# Substitutions in a minibinder against a Cytobacillus MaoC-like dehydratase domain protein

A tryptophan lies among the leucines and charged side chains on a strand-rich face of the target, an N-terminal MaoC-like dehydratase domain-containing protein from Cytobacillus. The starting design, an 87-residue minibinder, meets this face with helices 1 and 3. All structures and binding outcomes here come from prediction, and none has been measured.

Target sequence: MQTPFSYHRVKKEKSDMDTIRFKIGDSAAIARKFTEEEILSCQQLTNDYSPVYQLHNKKWDEPFHKAIVPALLIEGLIHQVVSEKLPGCPCVLLQKELLFYDPVYRDEIITAKLDLLDCHNERHWLTMKVSCINEDNHEVIRGQLVVQLLGPRG

Starting design: MAEEPTEEEVEEARRILNRAVVFFDPSSERSRREFERLVEELARIFALEGSGRELFEQIVRNAAPMNPELGERIRRIYERAVEEAAR

Modelled complex:
Amino acid sequence: MQTPFSYHRVKKEKSDMDTIRFKIGDSAAIARKFTEEEILSCQQLTNDYSPVYQLHNKKWDEPFHKAIVPALLIEGLIHQVVSEKLPGCPCVLLQKELLFYDPVYRDEIITAKLDLLDCHNERHWLTMKVSCINEDNHEVIRGQLVVQLLGPRG
Amino acid sequence: MAEEPTEEEVEEARRILNRAVVFFDPSSERSRREFERLVEELARIFALEGSGRELFEQIVRNAAPMNPELGERIRRIYERAVEEAAR
């Protein structure tokens, strides 16, 4: 646990100022790829053995050329950005809404980016835009997150 | 009724507009019509209220990086609502 709020303040102000350190327009991103082993691990963890995650295609790979990455894994990358970078501090997910436009393929670099759209100072909510972009600069996932920073106000 | 919007109503409008911007689909005629109707209605409600300009400036600022044409469309709708309210 980091330093308690207000320990180093000359004035005895409340810790409501923690939300001021976030500015609309702040952004953060993480890029990575997902391997066949990680996809298998996700299937084993979730018991979701859909054939869309396998390389064999019943037709000339018409819908998919390679195994696709489960949406849950890409959502894990999105949440990694939340936890590590923006806000990068303890928070609770209140709402997540995502549209999945195109698949992400095995071993393809995918970048998850969050942009801060709004800060609700009284409720300590951050509203963030989600964008996932593949190697072709194509946005494959778009959405919105709302998180509540820990540090309650009532 | 021409009462001033409460802080809660302004915040609800902000949430609604930010979500609409995030999920706007430029390839869908239905999405365009629904978006424009929503923005027009909220712009009329907030056109005479001082916080309306701040609200719509934030929405335009959020929309422009995603789709500059959308950001400009929102701005024009708001400005038209202000002009109409001033008559």
């Amino acid at each position: 646990m980091q330093t308690p709020f207000s320990y180093h303040r000359v004035k005895k102000e409340k810790s409501d100022m923690d939300t001021i350190r976030f500015k609309i327009g702040d952004s953060a991103a993480i890029a990575r790829k997902f391997t066949e082993e990680e996809i298998l691990s996700c299937q084993q963890l979730t018991n979701d053995y859909s054939p869309v995650y396998q390389l064999h295609n019943k037709k000339w790979d018409e819908p998919f050329h390679k195994a696709i990455v489960p949406a849950l894994l890409i959502e894990g990358l999105i949440h990694q950005v939340v936890s590590e970078k923006l806000p990068g501090c303890p928070c609770v997910l209140l709402q997540k809404e995502l549209l999945f436009y195109d698949p992400v393929y095995r071993d393809e670099i995918i970048t998850a980016k969050l942009d801060l759209l709004d800060c609700h100072n009284e409720r300590h909510w951050l509203t963030m835009k989600v964008s996932c972009i593949n190697e072709d600069n194509h946005e494959v996932i778009r959405g919105q997150l709302v998180v509540q920073l820990l540090g309650p106000r009532g | 009724m021409a009462e001033e919007p409460t802080e809660e109503e302004v915040e609800e409008a902000r949430r609604i507009l930010n979500r609409a911007v995030v999920f706007f689909d430029p390839s869908s005629e239905r999405s365009r019509r629904e978006f424009e109707r929503l923005v027009e209605e909220l712009a009329r409600i907030f056109a005479l209220e001082g916080s309306g300009r701040e609200l719509f400036e934030q929405i335009v600022r959020n929309a422009a990086p995603m789709n500059p044409e959308l950001g400009e469309r929102i701005r024009r709708i708001y400005e038209r609502a202000v002009e109409e309210a001033a008559r």

Each trial modifies the working design, meaning the best one so far. Substitutions are always in the binder.

Trial 1. E11->H + L38->I + V60->A is favored by the calculation and becomes the working design. On helix 1, E11 sits near the target's like-charged D118, whereas histidine rests against target H120 and W125. Relieved repulsion and added packing may outweigh the hydrogen bonds that binder Q58 loses. Positions 38 (helix 2) and 60 (helix 3) make no lasting target contact, but their contribution is not separated.

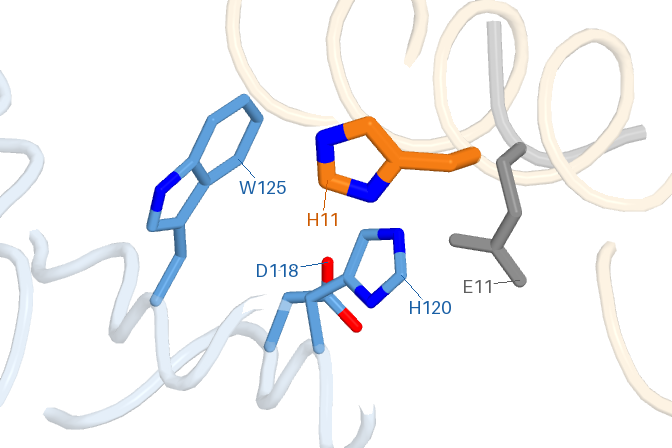
E11->H beside target D118, H120 and W125, with the old side chain gray, the new one orange and target residues blue. Only one of the repeated predictions is pictured each time, with dashes for its possible hydrogen bonds; some don't hold up in repeat predictions, and the text doesn't count them.

Trial 2. H11->E + N62->F + I74->L is disfavored and is dropped. The binder shifts, and glutamate trades the ring packing for a hydrogen bond to target H120 and a salt bridge to R123. On helix 3, phenylalanine still touches target L117 but cannot reproduce asparagine's hydrogen bond to its backbone. Either loss could matter; position 74, on helix 4, has no steady target partner.

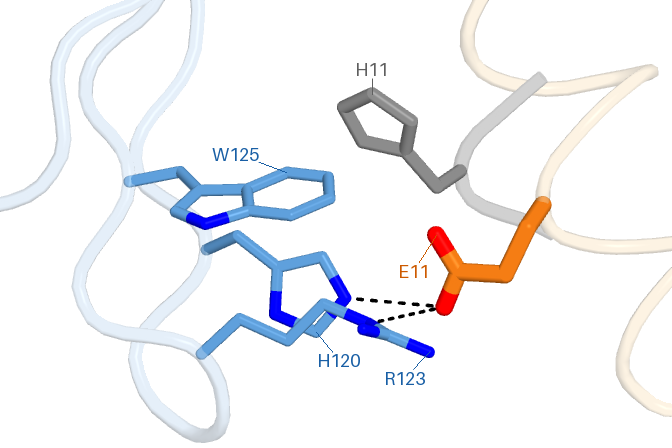
H11->E with target H120, R123 and W125, the old binder laid onto the new pose.

Trial 3. V22->Q is strongly disfavored, leaving no reliably placed complex. This helix 1 valine nestles against target K129, R142 and G143. Glycine lets a neighbor come close to the strand, so a longer, polar side chain probably fits poorly.

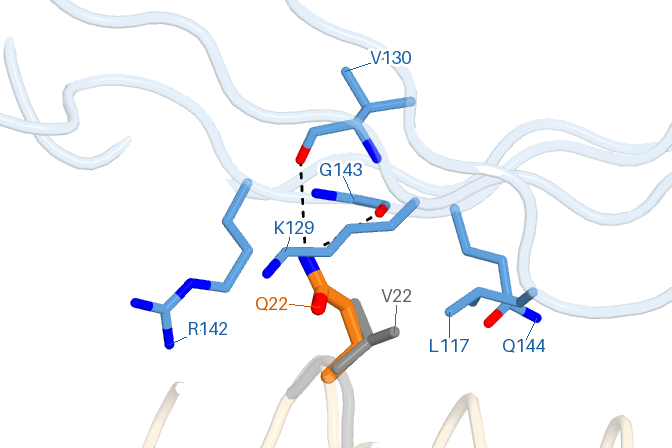
V22->Q among target L117, K129, V130, R142, G143 and Q144.

Trial 4. E7->R + N62->Y + M66->Y is heavily disfavored by the calculation. In the working design, E7 on helix 1 lies near the target's acidic E122, N62 bonds to the target backbone at L117, and M66 on helix 3 leans on target K129 and R142. The variant's placement is uncertain, though the tyrosines may crowd helix 3 off the surface.

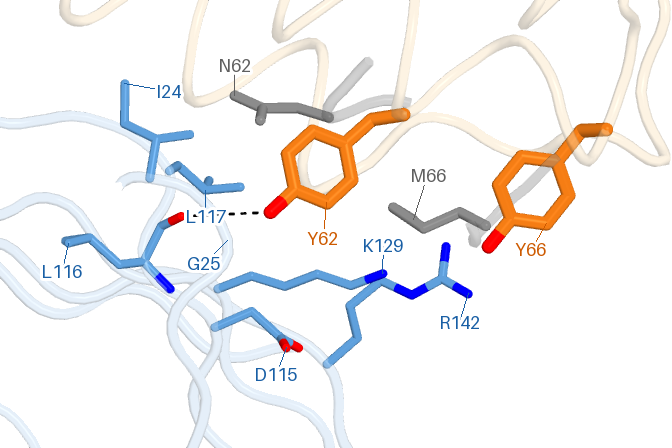
N62->Y + M66->Y near target I24, L117, K129 and R142.

Trial 5. E7->H + F23->Y is disfavored by a wide margin. F23, on helix 1, covers target E97, L99 and G143, and the variant yields no dependable binding geometry. Tyrosine's hydroxyl may be hard to bury there, but the change at position 7 could also be responsible.

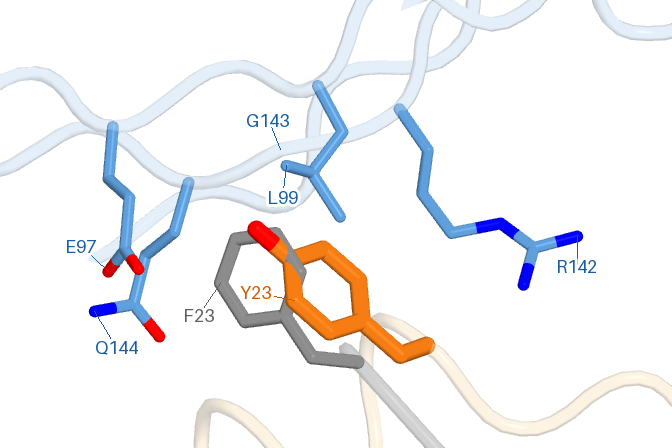
F23->Y with target E97, L99, R142, G143 and Q144.

Trial 6. M66->Q is about neutral in the calculation, so methionine stays. Glutamine still touches target R142 and replaces packing against K129 with a hydrogen bond. Binder H11 gains a hydrogen bond to target D118, while binder F24 loses its backbone bond to target R142. These exchanges appear to balance.

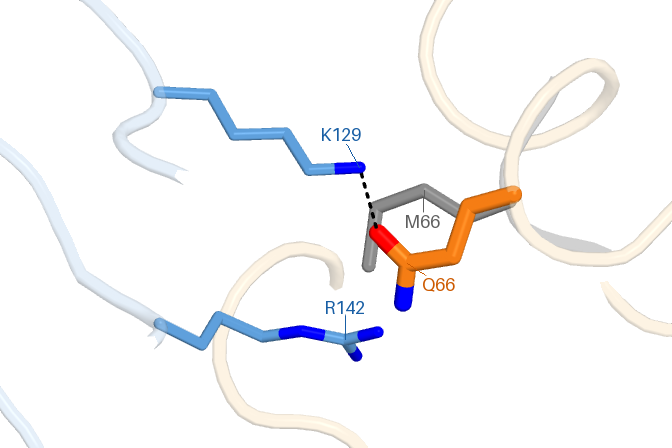
M66->Q beside target K129 and R142.

Trial 7. Q58->Y + N62->A, both on helix 3, is sharply disfavored, with no trustworthy docking. Q58 ordinarily touches I24 in a target loop, where tyrosine may be too bulky. Alanine cannot make the side-chain hydrogen bond from N62 to target L117. Either change could explain the result.

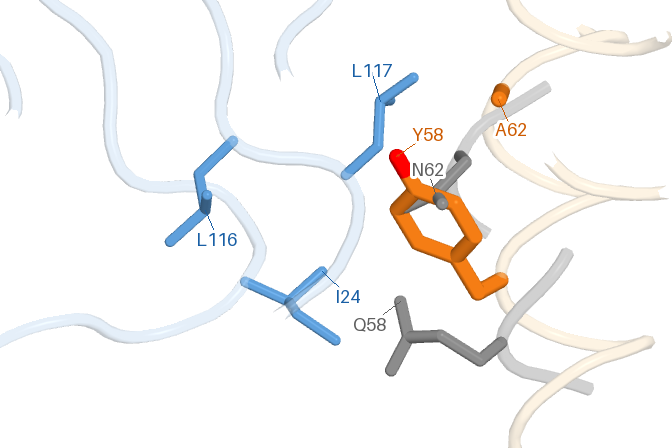
Q58->Y + N62->A with target I24, L116 and L117, the variant laid onto the earlier design's pose.

Trial 8. N62->Y alone is strongly disfavored, and the binder's position becomes uncertain. This substitution is therefore enough to produce an outcome like that of trial 4. A short amide reaches the backbone of target L117, whereas tyrosine presumably holds its hydrogen-bonding group too far out.

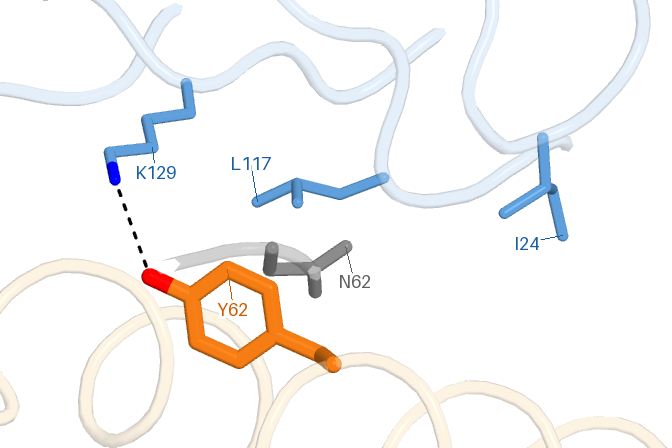
N62->Y near target I24, L117 and K129.

Trial 9. H11->M + F23->L + Q58->I is neither clearly favored nor disfavored, and is not kept. Methionine preserves packing with target H120 and W125 and adds R123. Of phenylalanine's target partners, leucine retains only L99, while isoleucine leaves target I24 and just grazes D118. New links, from binder E7 to target R123 and binder N18 to target D118, may offset packing lost here and elsewhere.

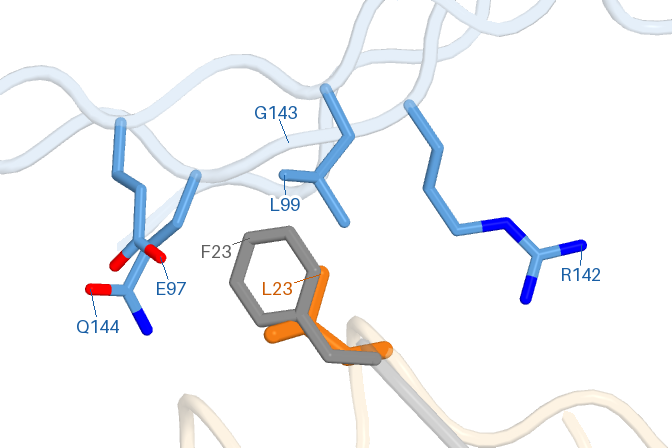
F23->L with target E97, L99, R142, G143 and Q144.

Trial 10. With E7->G + R14->A + R19->V, all on helix 1, the design is heavily disfavored and has no convincing placement. The substitutions remove the salt bridges from R14 to target D118 and from R19 to target E97. Lost charge pairing is a plausible cause, although glycine may also loosen the helix.

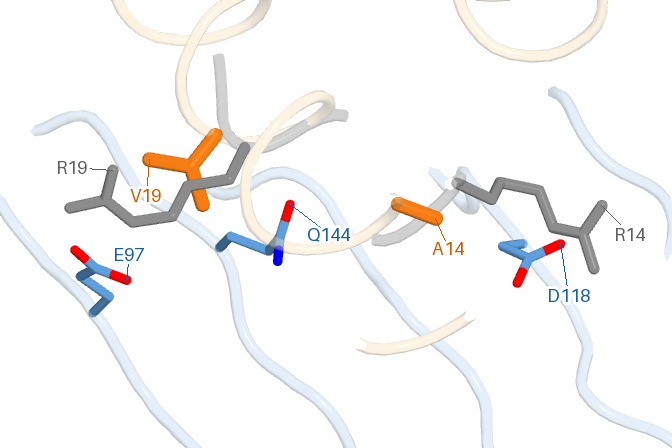
R14->A + R19->V beside target E97, D118 and Q144.

Trial 11. F23->N is strongly disfavored by the calculation, which cannot place the variant reliably. A small polar amide probably cannot replace the ring's cover over target E97, L99 and G143. Together with leucine's tolerance in trial 9, this suggests a need for nonpolar bulk.

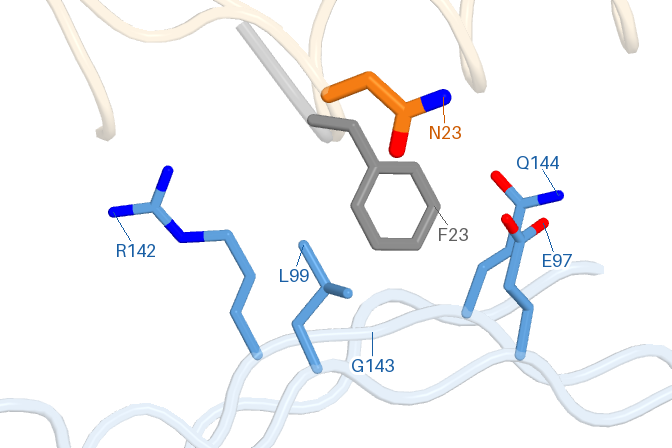
F23->N with target E97, L99, R142, G143 and Q144, the variant laid onto the earlier design's pose.

Trial 12. N62->R is disfavored by a large margin, and no clear binding mode emerges. Arginine can donate hydrogen bonds, but is probably too long to take asparagine's place against the backbone of target L117.

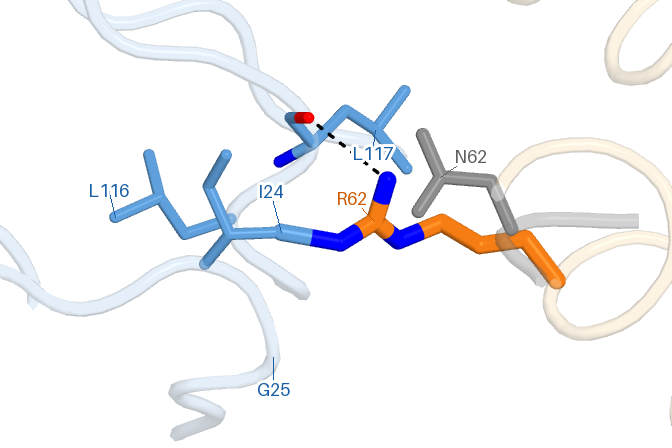
N62->R near target I24, G25, L116 and L117.

Trial 13. H11->E + R14->H + M66->E is disfavored and is set aside. E11 pairs with target R123 but gives up W125, and H14 touches target D118 without arginine's salt bridge. E66 replaces methionine's packing with salt bridges to target K129 and R142, yet approaches the target's acidic E139. The new charge pairs apparently do not cover these costs.

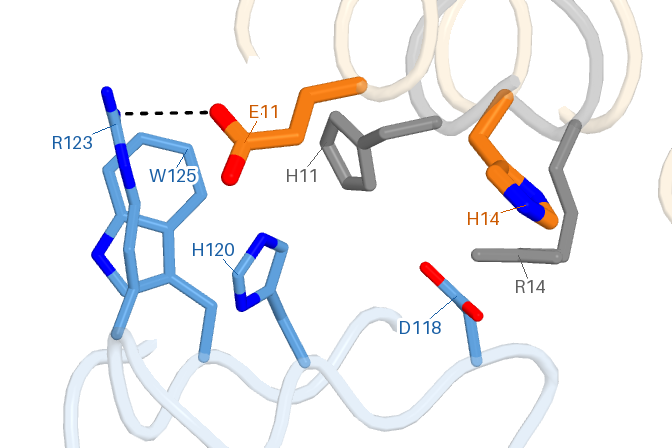
H11->E + R14->H with target D118, H120, R123 and W125.

Trial 14. E8->D + H11->F is favored by the calculation, and both helix 1 substitutions carry forward. Aspartate keeps glutamate's salt bridge to target R123, packs against it and adds a hydrogen bond to H120. Phenylalanine extends histidine's footprint from target H120 and W125 onto D118 and C119. Binder R15, R19 and Q58 also gain contacts with target V146, Q144 and D118, respectively. A closer fit seems likely, though neither substitution is tested alone.

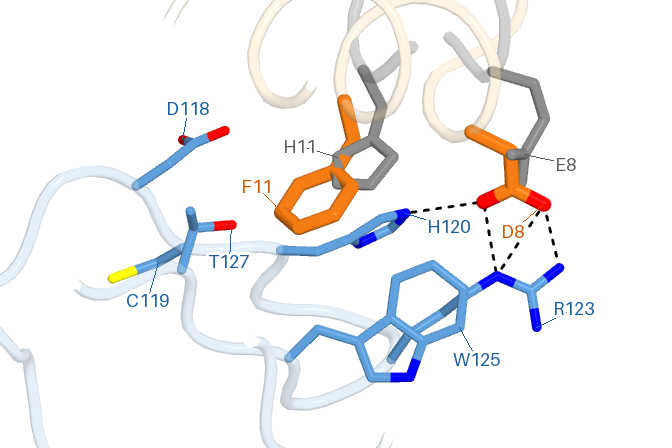
E8->D + H11->F among target D118, C119, H120, R123, W125 and T127.

Trial 15. R14->E + F23->R is sharply disfavored, with no credible complex to inspect. Glutamate would face target D118 with a like charge where a salt bridge had been. Arginine would put a charge where phenylalanine covers target L99. Both are plausible liabilities.

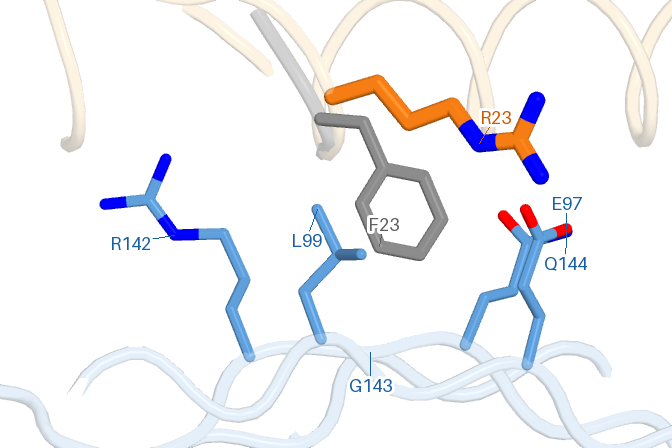
F23->R with target E97, L99, R142, G143 and Q144, the variant laid onto the earlier design's pose.

Trial 16. V10->K is favored and joins the working design. Neither side chain at this helix 1 position touches the target consistently. Binder E7 is no longer close to the like-charged target E122, and binder D8 loses packing against target R123, but the contacts do not clearly explain the gain.

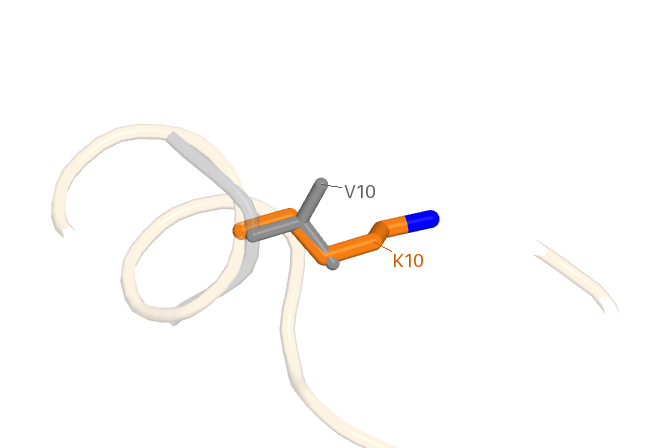
V10->K, with no target residue close enough to be drawn.

The best design overall comes from trial 16 and differs from the start by E8->D + V10->K + E11->F + L38->I + V60->A. The calculation strongly favors it over the starting design and predicts its interface with confidence.

Final design: MAEEPTEDEKFEARRILNRAVVFFDPSSERSRREFERIVEELARIFALEGSGRELFEQIARNAAPMNPELGERIRRIYERAVEEAAR

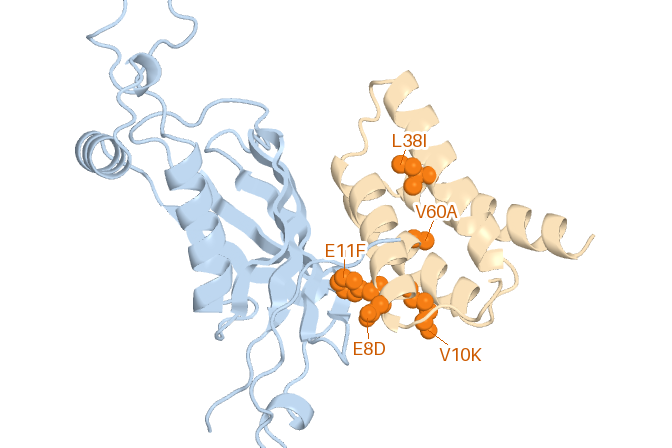
The whole final complex, with the target pale blue, the binder pale orange and side chains that differ from the start as orange spheres.

Against this target, the predictions favor a helix 1 with nonpolar anchors: a ring at position 11 against target H120 and W125, compact valine at 22 over G143, and phenylalanine at 23 against L99. Methionine at 11 and leucine at 23 are tolerated in one combination. Around these anchors, the favored design pairs binder D8 with target R123, binder R14 with target D118, and binder R19 with target E97.

On helix 3, the predictions favor asparagine at 62, bonded to the backbone of target L117, with glutamine retained at 58. Position 66 accepts methionine or glutamine. They disfavor glutamine at 22, asparagine at 23 and long side chains at 62. On the weaker evidence of combined substitutions, they also disfavor glutamate at 11, tyrosine or arginine at 23, and removal of the arginines at 14 and 19.